Minibinder design review for a Haloferax histidine kinase

This site poses a problem of mixed chemistry. Aromatic and aliphatic side chains lie among acidic and basic ones, so a binder has to cover nonpolar surface without stripping water from charges that it leaves unpaired. The target is a histidine kinase from Haloferax, possibly a single domain of it, and the binder is a helical protein of 72 residues. All structures and effects on binding described here are computed predictions, not laboratory measurements.

Target sequence: MSETTIAATPRILAYGPPPAGPIATDRDVDVEFVGSSRELFERLTDGPVHLVVCLHAPPAFDGVEAVKGIRRFDATVPVVLASRVQNTMLNLQAIQSQVTWSVGLAGDVPVEEALSDLLVDASEWVERQVK

Starting binder: NPYLSEEEVVEVLKNYDFSFDPVKGLRDFAKHFGFSEKELAEMLKNHLRSRPDLPEFVVKLIREFIESVEAQ

Modelled complex:
Amino acid sequence: MSETTIAATPRILAYGPPPAGPIATDRDVDVEFVGSSRELFERLTDGPVHLVVCLHAPPAFDGVEAVKGIRRFDATVPVVLASRVQNTMLNLQAIQSQVTWSVGLAGDVPVEEALSDLLVDASEWVERQVK
Amino acid sequence: NPYLSEEEVVEVLKNYDFSFDPVKGLRDFAKHFGFSEKELAEMLKNHLRSRPDLPEFVVKLIREFIESVEAQ
């Protein structure tokens, strides 16, 4: 028996500040921003999510703590840790929290724009995974 | 300081150990992120339903937490 399901639109959850307008992506991927870790966990458990992108910009967005929280109940959802700050301690915390990978954000634009640019790339990656 | 001492590296790597107390771990999660244990248990029941592909060890730790909450 073949149970062929046409895939629902893939979802990305972004823990970070949204851009002023909608993300301009030409991919068929839903990008949803959450402004708190509580909201992140509520939305992540509410249905299938293909990728989580966590901004690490404390104190407003503690991405390391968010990833650690996700990994308490989901060992396998792909998670990206995004930060303007890269140092050895952060890299080790990222490995310890079991991110799927981490990304440095451009420092010469507002963080909302850098995150938005990353999410365009993330949408392309997610689209490739669902084929 | 851009560099960690050898002591700091050892301390970070020690925390990479995945020894779990699943009930305490998810109780601590609930406290830290502001969920009641009942709220979290209901969220995680739904997560198990939506993620049938989760590894068995993850499913087991979630079930142990849920059972702990329901035994109260």
């Amino acid at each position: 028996m073949s149970e062929t399901t046409i895939a629902a639109t893939p979802r990305i959850l972004a823990y970070g500040p949204p851009p002023a307008g909608p993300i301009a992506t030409d991919r068929d991927v839903d990008v949803e921003f959450v402004g708190s870790s509580r909201e992140l966990f509520e939305r992540l458990t509410d249905g299938p999510v293909h990728l989580v992108v966590c901004l690490h910009a404390p104190p407003a967005f503690d991405g390391v703590e968010a990833v650690k929280g996700i990994r308490r109940f989901d060992a396998t959802v792909p998670v990206v840790l995004a930060s303007r700050v890269q140092n050895t301690m952060l890299n080790l915390q990222a490995i310890q929290s079991q991110v799927t990978w981490s990304v440095g954000l451009a420092g010469d634009v507002p963080v909302e724009e850098a995150l938005s640019d990353l999410l365009v790339d993330a949408s392309e990656w997610v689209e490739r995974q669902v084929k | 300081n851009p560099y960690l001492s050898e002591e700091e590296v050892v301390e970070v790597l020690k925390n990479y150990d995945f020894s779990f107390d699943p009930v305490k771990g998810l109780r601590d999660f609930a406290k830290h992120f502001g969920f009641s244990e009942k709220e979290l248990a209901e969220m995680l029941k739904n997560h198990l339903r939506s993620r049938p592909d989760l590894p068995e060890f993850v499913v087991k730790l979630i079930r142990e937490f849920i059972e702990s909450v329901e035994a109260q």

Each round edits the working design, the best variant so far, and is judged against it. The starting binder has no reliably predicted position on the target, so no contacts can be assigned to it.

Round 1. L26Y, in the binder's second helix, scores below the starting design. The edit exchanges a branched aliphatic side chain for a larger ring with a hydroxyl group. Neither version is placed on the target with confidence, so contacts cannot explain the difference. Leu26 stays.

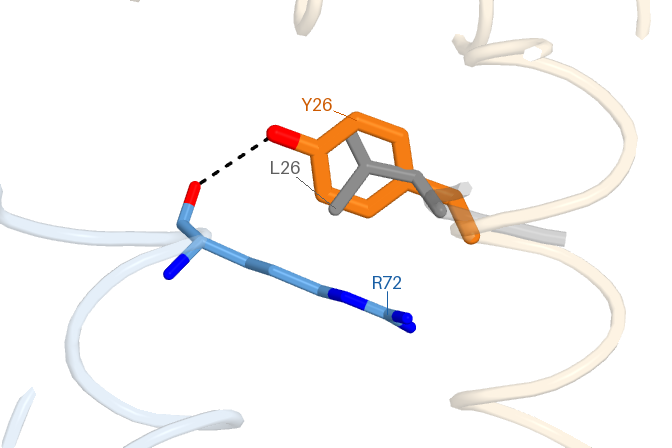
L26Y is shown near target Arg72, with the old side chain in gray, the new one in orange and the target in blue. The close-ups each come from a single predicted structure, whose polar contacts are dashed; a bond that most other predictions lack is treated as absent in the text.

Round 2. F35Y and N46M together are expected to hurt. The first adds a hydroxyl to a ring in the loop after the binder's second helix, and the second replaces an amide in the third helix with a flexible nonpolar chain. The binding mode remains uncertain, the two effects cannot be separated, and both edits are dropped.

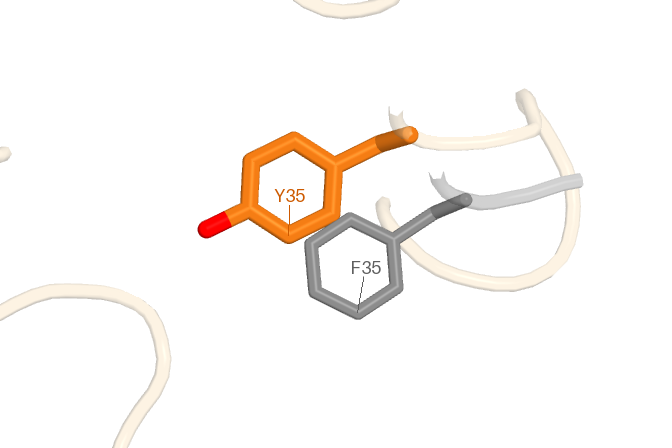
F35Y is shown with the old binder laid onto the new pose and no target residue close enough to draw.

Round 3. With H47Y, in the binder's third helix, predicted affinity is lower. Tyrosine keeps an aromatic ring but is longer than histidine and offers its hydrogen bonding group at a different point. There is no dependable pose to show whether either difference matters, and His47 is retained.

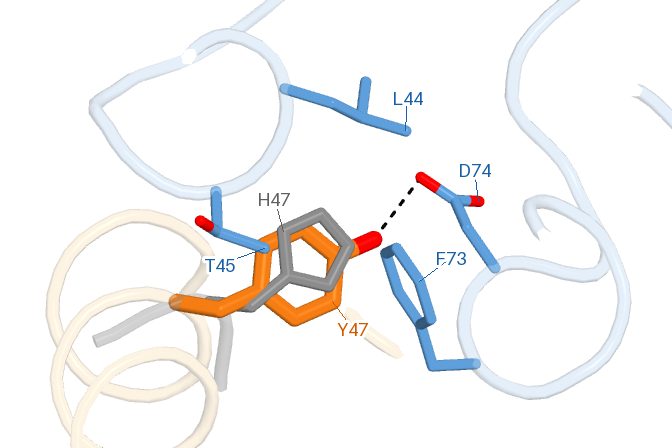
H47Y is shown with target Leu44, Thr45, Phe73 and Asp74.

Round 4. E39Y is predicted to be deleterious. It removes a negative charge from the binder's third helix and puts an aromatic ring there. The added nonpolar surface does not settle the binder on the target, and the working design keeps Glu39.

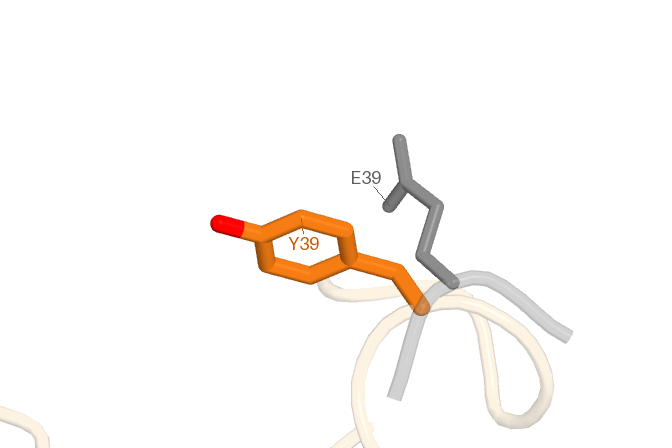
E39Y appears with the old binder superposed on the new pose, with no target residue in drawing range.

Round 5. The variant carrying F29V and F35E is expected to be a weaker binder. One phenylalanine, in the second helix, shrinks to valine, while another in the following loop becomes an acid. Losing aromatic surface is a plausible cause, but the placement is unresolved before and after, and neither edit is tested alone. Both are discarded.

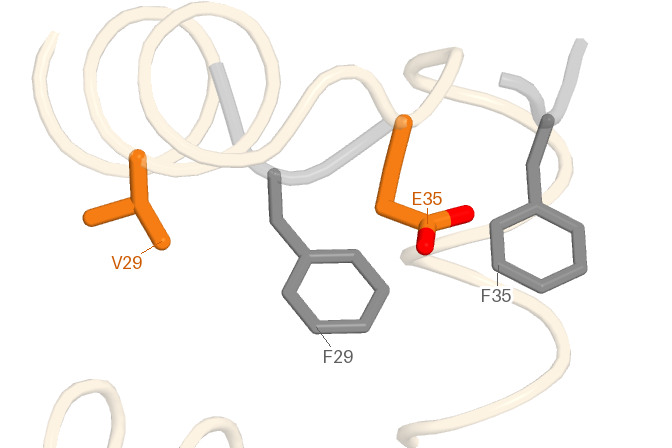
F29V and F35E are shown with the old binder laid onto the new pose and no target residue near enough to include.

Round 6. F35N alone also scores below the working design. A small polar amide replaces the ring in the binder's loop, again without a trustworthy pose. Because this is a single edit, it shows that the predictions prefer phenylalanine to asparagine here, although it does not show why. Phe35 stays.

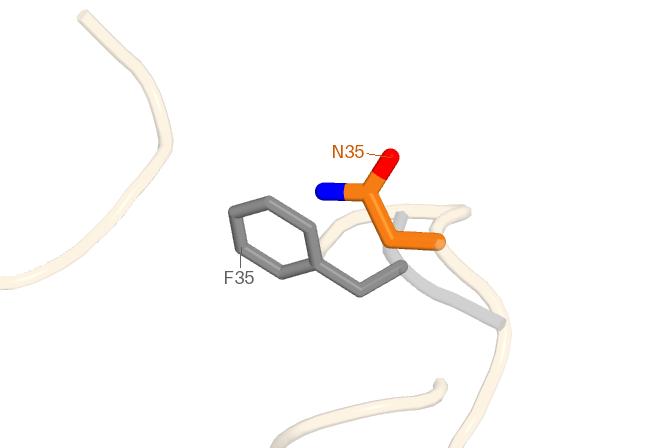
F35N is viewed with the old binder aligned to the new pose, without any target residue close enough to draw.

Round 7. Pairing H32S with F35M lowers predicted affinity. Serine shortens a side chain in the binder's second helix, while methionine keeps the loop position nonpolar but gives up the flat ring. No firm contacts are available, and the pair is dropped. Every variant so far that replaces Phe35 ranks lower, though only F35N isolates that position.

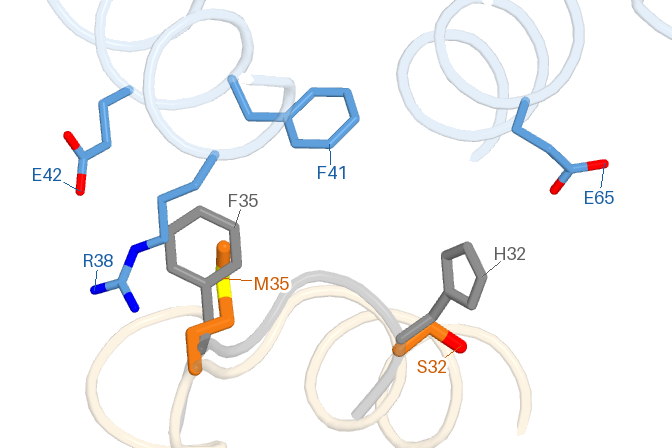
H32S and F35M are shown with target Arg38, Phe41, Glu42 and Glu65.

Round 8. P2T with H47R is expected to hurt. Threonine relaxes the backbone restraint of a proline near the binder's N terminus, and arginine puts a long, positively charged chain in the third helix. The complex remains poorly defined, leaving the cause open. Neither edit is carried forward.

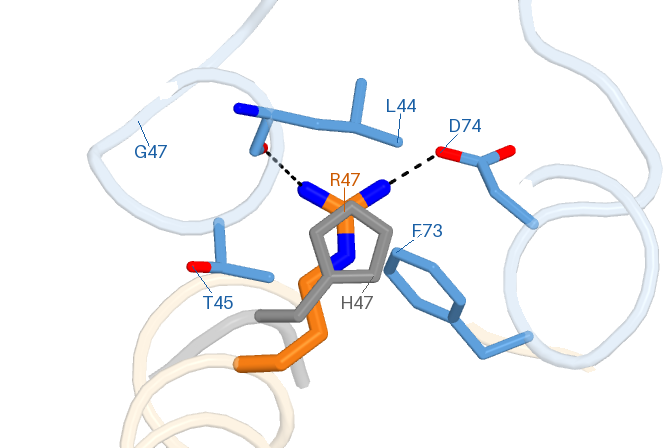
H47R is shown with target Leu44, Thr45, Gly47, Phe73 and Asp74.

Round 9. The combination of N46E and R51Q scores below the working design. Adding an acid to the third helix and removing a base from the next loop both make the binder more negative. That might suit an acidic target poorly, but without a credible pose this is only a conjecture. The starting sequence remains the working design.

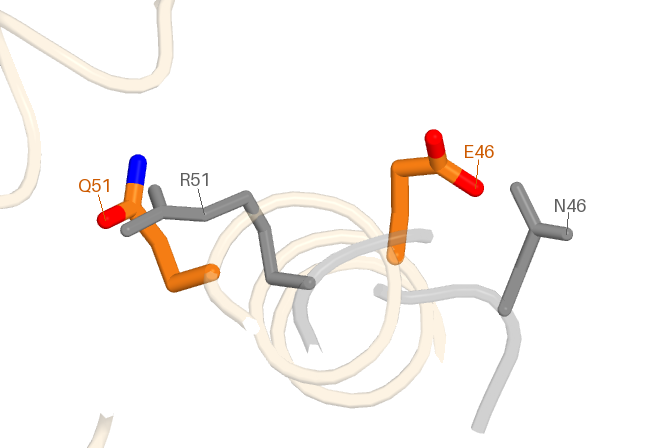
N46E and R51Q appear with the old binder laid onto the new pose and no target residue within drawing distance.

Round 10. With G25I, in the binder's second helix, predicted affinity is far higher. The previously unplaced binder now takes a defined position, in which Ile25 just grazes target Arg72. So light a contact seems too little to explain so large a gain. Glycine is flexible and a poor helix former, so a reasonable inference is that isoleucine steadies the helix or fills space beside it, organizing neighboring side chains for binding. G25I joins the working design.

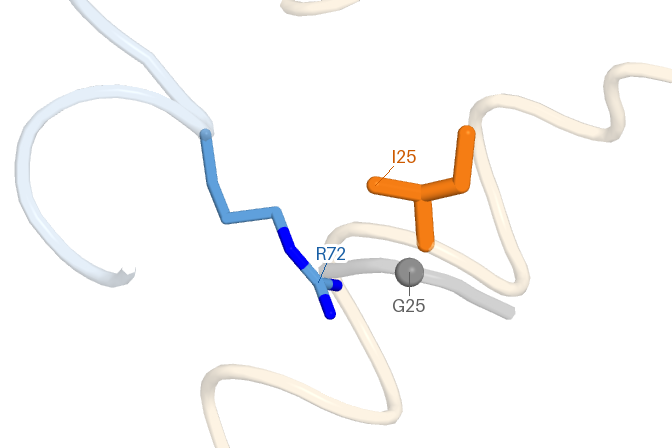
G25I is shown beside target Arg72.

Round 11. V9L, in the binder's first helix, is predicted to be beneficial. Neither valine nor leucine holds a consistent contact with the target at this stage, so the interface offers no direct explanation. Leucine generally suits a helix better than beta-branched valine, which may contribute. The edit is kept alongside G25I.

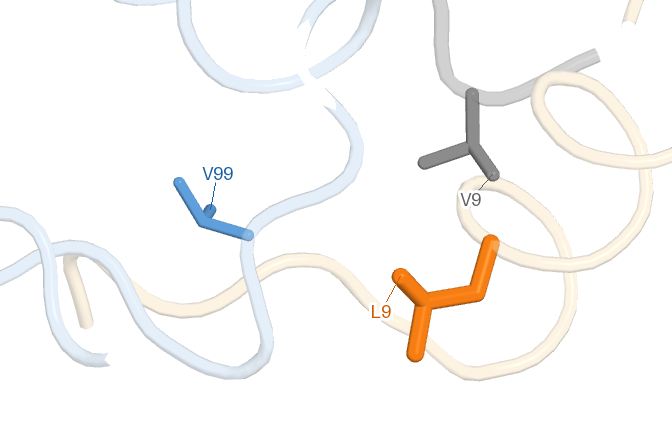
V9L is shown with target Val99, with the old binder laid onto the new pose.

Round 12. L4Y and R51K give what is expected to be a weaker binder. Position 4, in the binder's N-terminal loop, has no persistent target contact with either side chain. Binder Arg51 forms a salt bridge with target Asp74 and a hydrogen bond to target Thr76; lysine keeps both and also rests against Asp74. Elsewhere, binder Leu26 loses its packing against target Arg72. That loss may matter, but it cannot be traced to one edit, and both are rejected.

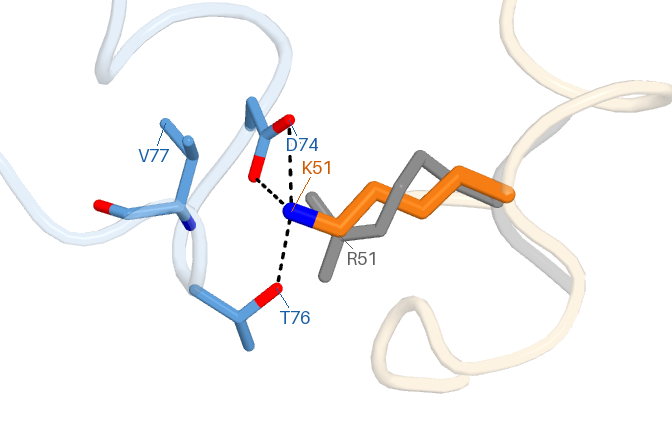
R51K is shown with target Asp74, Thr76 and Val77.

Round 13. P2S scores below the working design. Binder Pro2 makes no lasting contact with the target, and serine only brushes target Val99, which does not explain the decline. Proline may usefully restrain the N-terminal loop, an idea also compatible with the variant containing P2T. Pro2 stays.

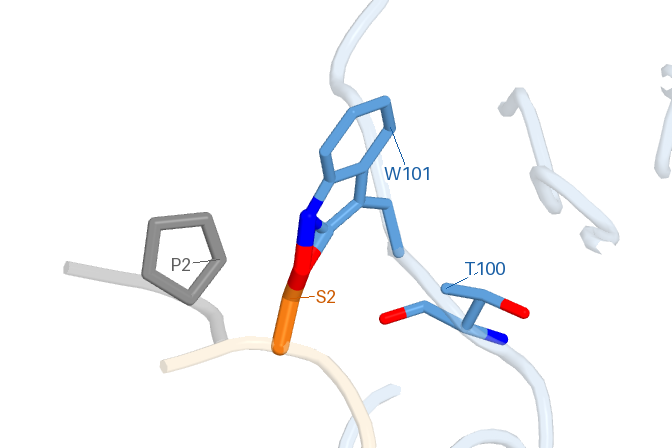
P2S is shown with target Thr100 and Trp101, with the old binder superposed on the new pose.

Round 14. I62S, in the binder's fourth helix, is predicted to be strongly deleterious. Ile62 packs against the ring of target Phe73, which the short, polar serine scarcely reaches. Binder Ile25 and Leu26 also lose their packing against target Arg72. The isoleucine probably both covers the ring and supports the arrangement of nearby helices, and it is retained.

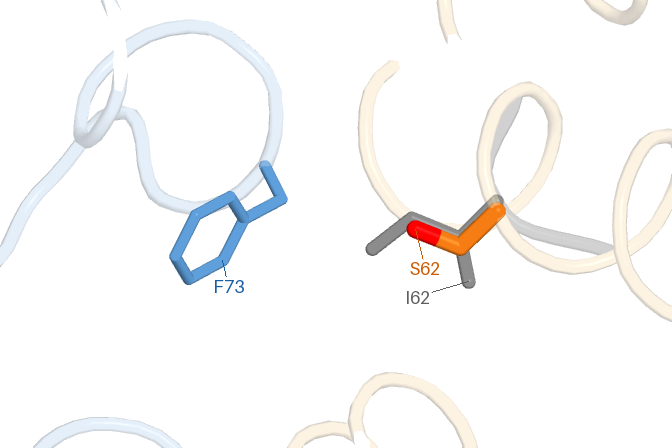
I62S is shown beside target Phe73.

Round 15. After F29L, in the binder's second helix, predicted affinity is far lower. Phe29 lies against target Phe41, Gly69, Arg72 and Phe73, whereas the leucine variant can no longer be placed reliably. Having no side chain, target Gly69 likely leaves a hollow among the larger residues that a broad, flat ring fills well. Nonpolar character alone appears insufficient, and Phe29 stays.

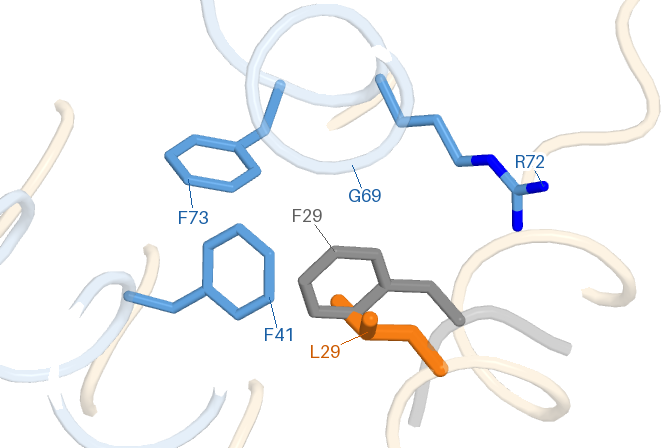
F29L is shown with target Phe41, Gly69, Arg72 and Phe73, with the variant laid onto the earlier design's pose.

Round 16. L44K with L54F scores far below the working design. Binder Leu44, in the third helix, contacts target Phe73, and binder Leu54, in the following loop, sits against target Asp74. With both replaced, the defined binding mode disappears. Burying a lysine charge beside Phe73 could be costly, and a rigid ring might crowd the loop, but this round cannot apportion the blame. Both leucines are kept.

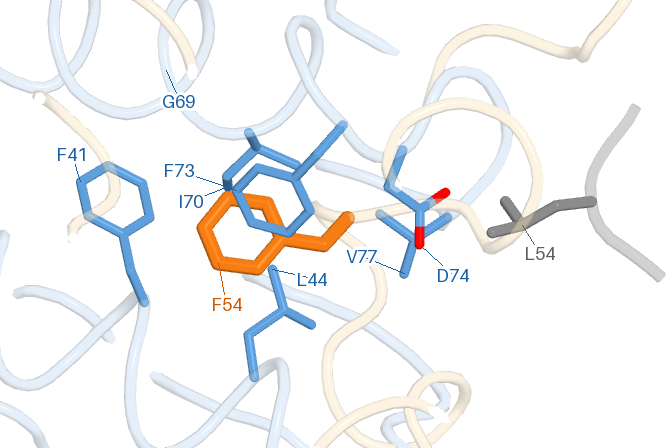
L54F is shown with the variant laid onto the earlier design's pose, among target residues including Phe41, Phe73, Asp74 and Val77.

Round 17. L54H on its own is expected to hurt badly. Where leucine packs against target Asp74, histidine makes only glancing contact with Phe73 and Asp74. Binder Arg51 gains packing against target Val77, but binder Leu26 loses it at target Arg72, as does binder Ser50 at target Pro48. An aliphatic shape may fit this spot better than a ring, which would agree with the previous round without proving that L54F is responsible there. Leu54 stays.

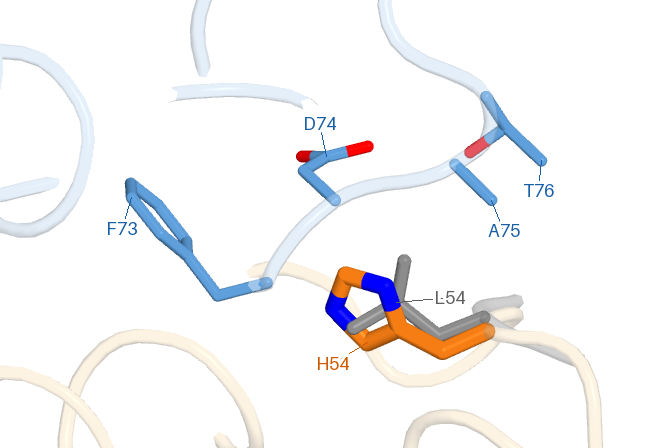
L54H is shown with target Phe73, Asp74, Ala75 and Thr76.

Round 18. The variant with F18Y and L61Y is expected to be a stronger binder. Neither Phe18, in the loop after the binder's first helix, nor Leu61, in the fourth helix, engages the target consistently. Tyr18 now hydrogen bonds to the backbone of target Arg71 and Ala75 and rests on Ala75, while Tyr61 hydrogen bonds to the backbone of target Arg72. A target helix ends here, and helix ends tend to expose backbone groups that a hydroxyl can satisfy. The pose also shifts, bringing binder Tyr3 against target Arg84 and binder Leu4 against target His56 and Leu81. In exchange, binder Ile25, His47 and Val58 lose packing against target Arg72, Asp74 and Phe73, respectively. The new hydrogen bonds plausibly contribute, but neither tyrosine can be credited separately, and both enter the working design.

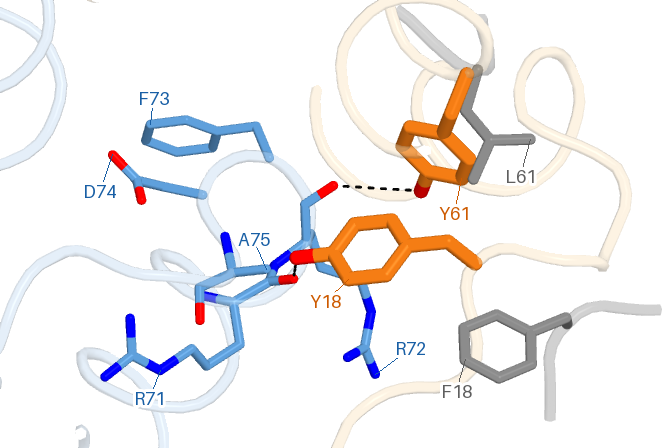
F18Y and L61Y are shown with target Arg71, Arg72, Phe73, Asp74 and Ala75.

Round 19. Y3E together with F33V lowers predicted affinity. Tyr3, in the binder's N-terminal loop, lies against target Arg84, while glutamate finds no stable partner despite its complementary charge. Phe33, in the second helix, covers target Ser37, Phe41, Glu65 and Gly69; valine keeps Phe41 and picks up Arg38 but gives up the rest. The binder shifts, so that its Leu4 leaves target His56 and Leu81 and its Val12 leaves target Val64. Reduced aromatic coverage at either position could be the cause, and both edits are dropped.

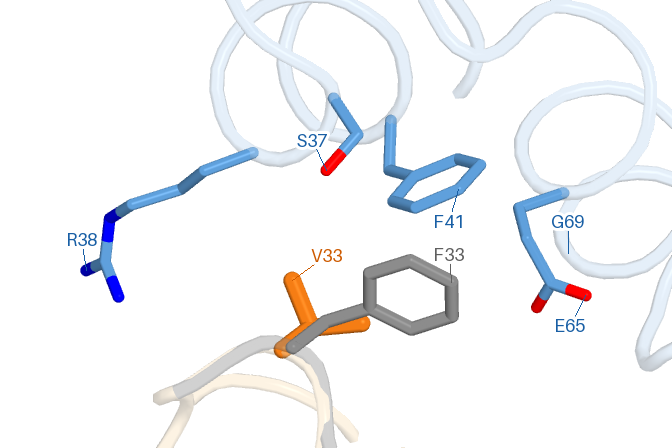
F33V is shown with target Ser37, Arg38, Phe41, Glu65 and Gly69.

The best design overall is the one from round 18, carrying V9L, F18Y, G25I and L61Y. It scores far above the start, and its interface is predicted with confidence.

Final binder: NPYLSEEELVEVLKNYDYSFDPVKILRDFAKHFGFSEKELAEMLKNHLRSRPDLPEFVVKYIREFIESVEAQ

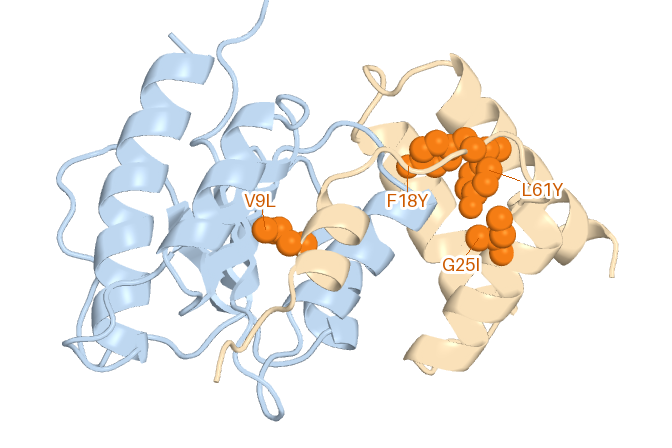
The whole final complex is shown with the target in pale blue, the binder in pale orange and the side chains that differ from the start as orange spheres.

The predictions favor a binder that closely covers the patch formed by target Phe41, Gly69 and Phe73. The clearest requirements are an aromatic ring at binder position 29, a substantial nonpolar side chain at 62, and leucine at 54 beside target Asp74, since a single edit at each brings a large predicted loss. Binder Phe33, Phe35, Met43 and Leu44 extend this cover, with less direct evidence for their individual roles. In the final model, binder Leu4, Leu9, Val12 and Leu13 add an aliphatic face against a region that includes target Val64, Leu81, Met89 and Leu92.

Around that core, the favored design supplies specific polar partners. Binder Glu39 pairs with target Arg38, binder His32 with target Glu65, and binder His47 and Arg51 with target Asp74. Tyrosines at binder positions 18 and 61, tested only as a pair, reach the target backbone at Arg71, Arg72 and Ala75. The predictions also favor binder Ile25 over glycine and Leu9 over valine, possibly because they support the fold. They argue against shrinking the interface rings, putting polar or charged side chains in place of the aliphatic ones around target Phe73 and Asp74, and assuming that one nonpolar residue can stand in for another of different shape.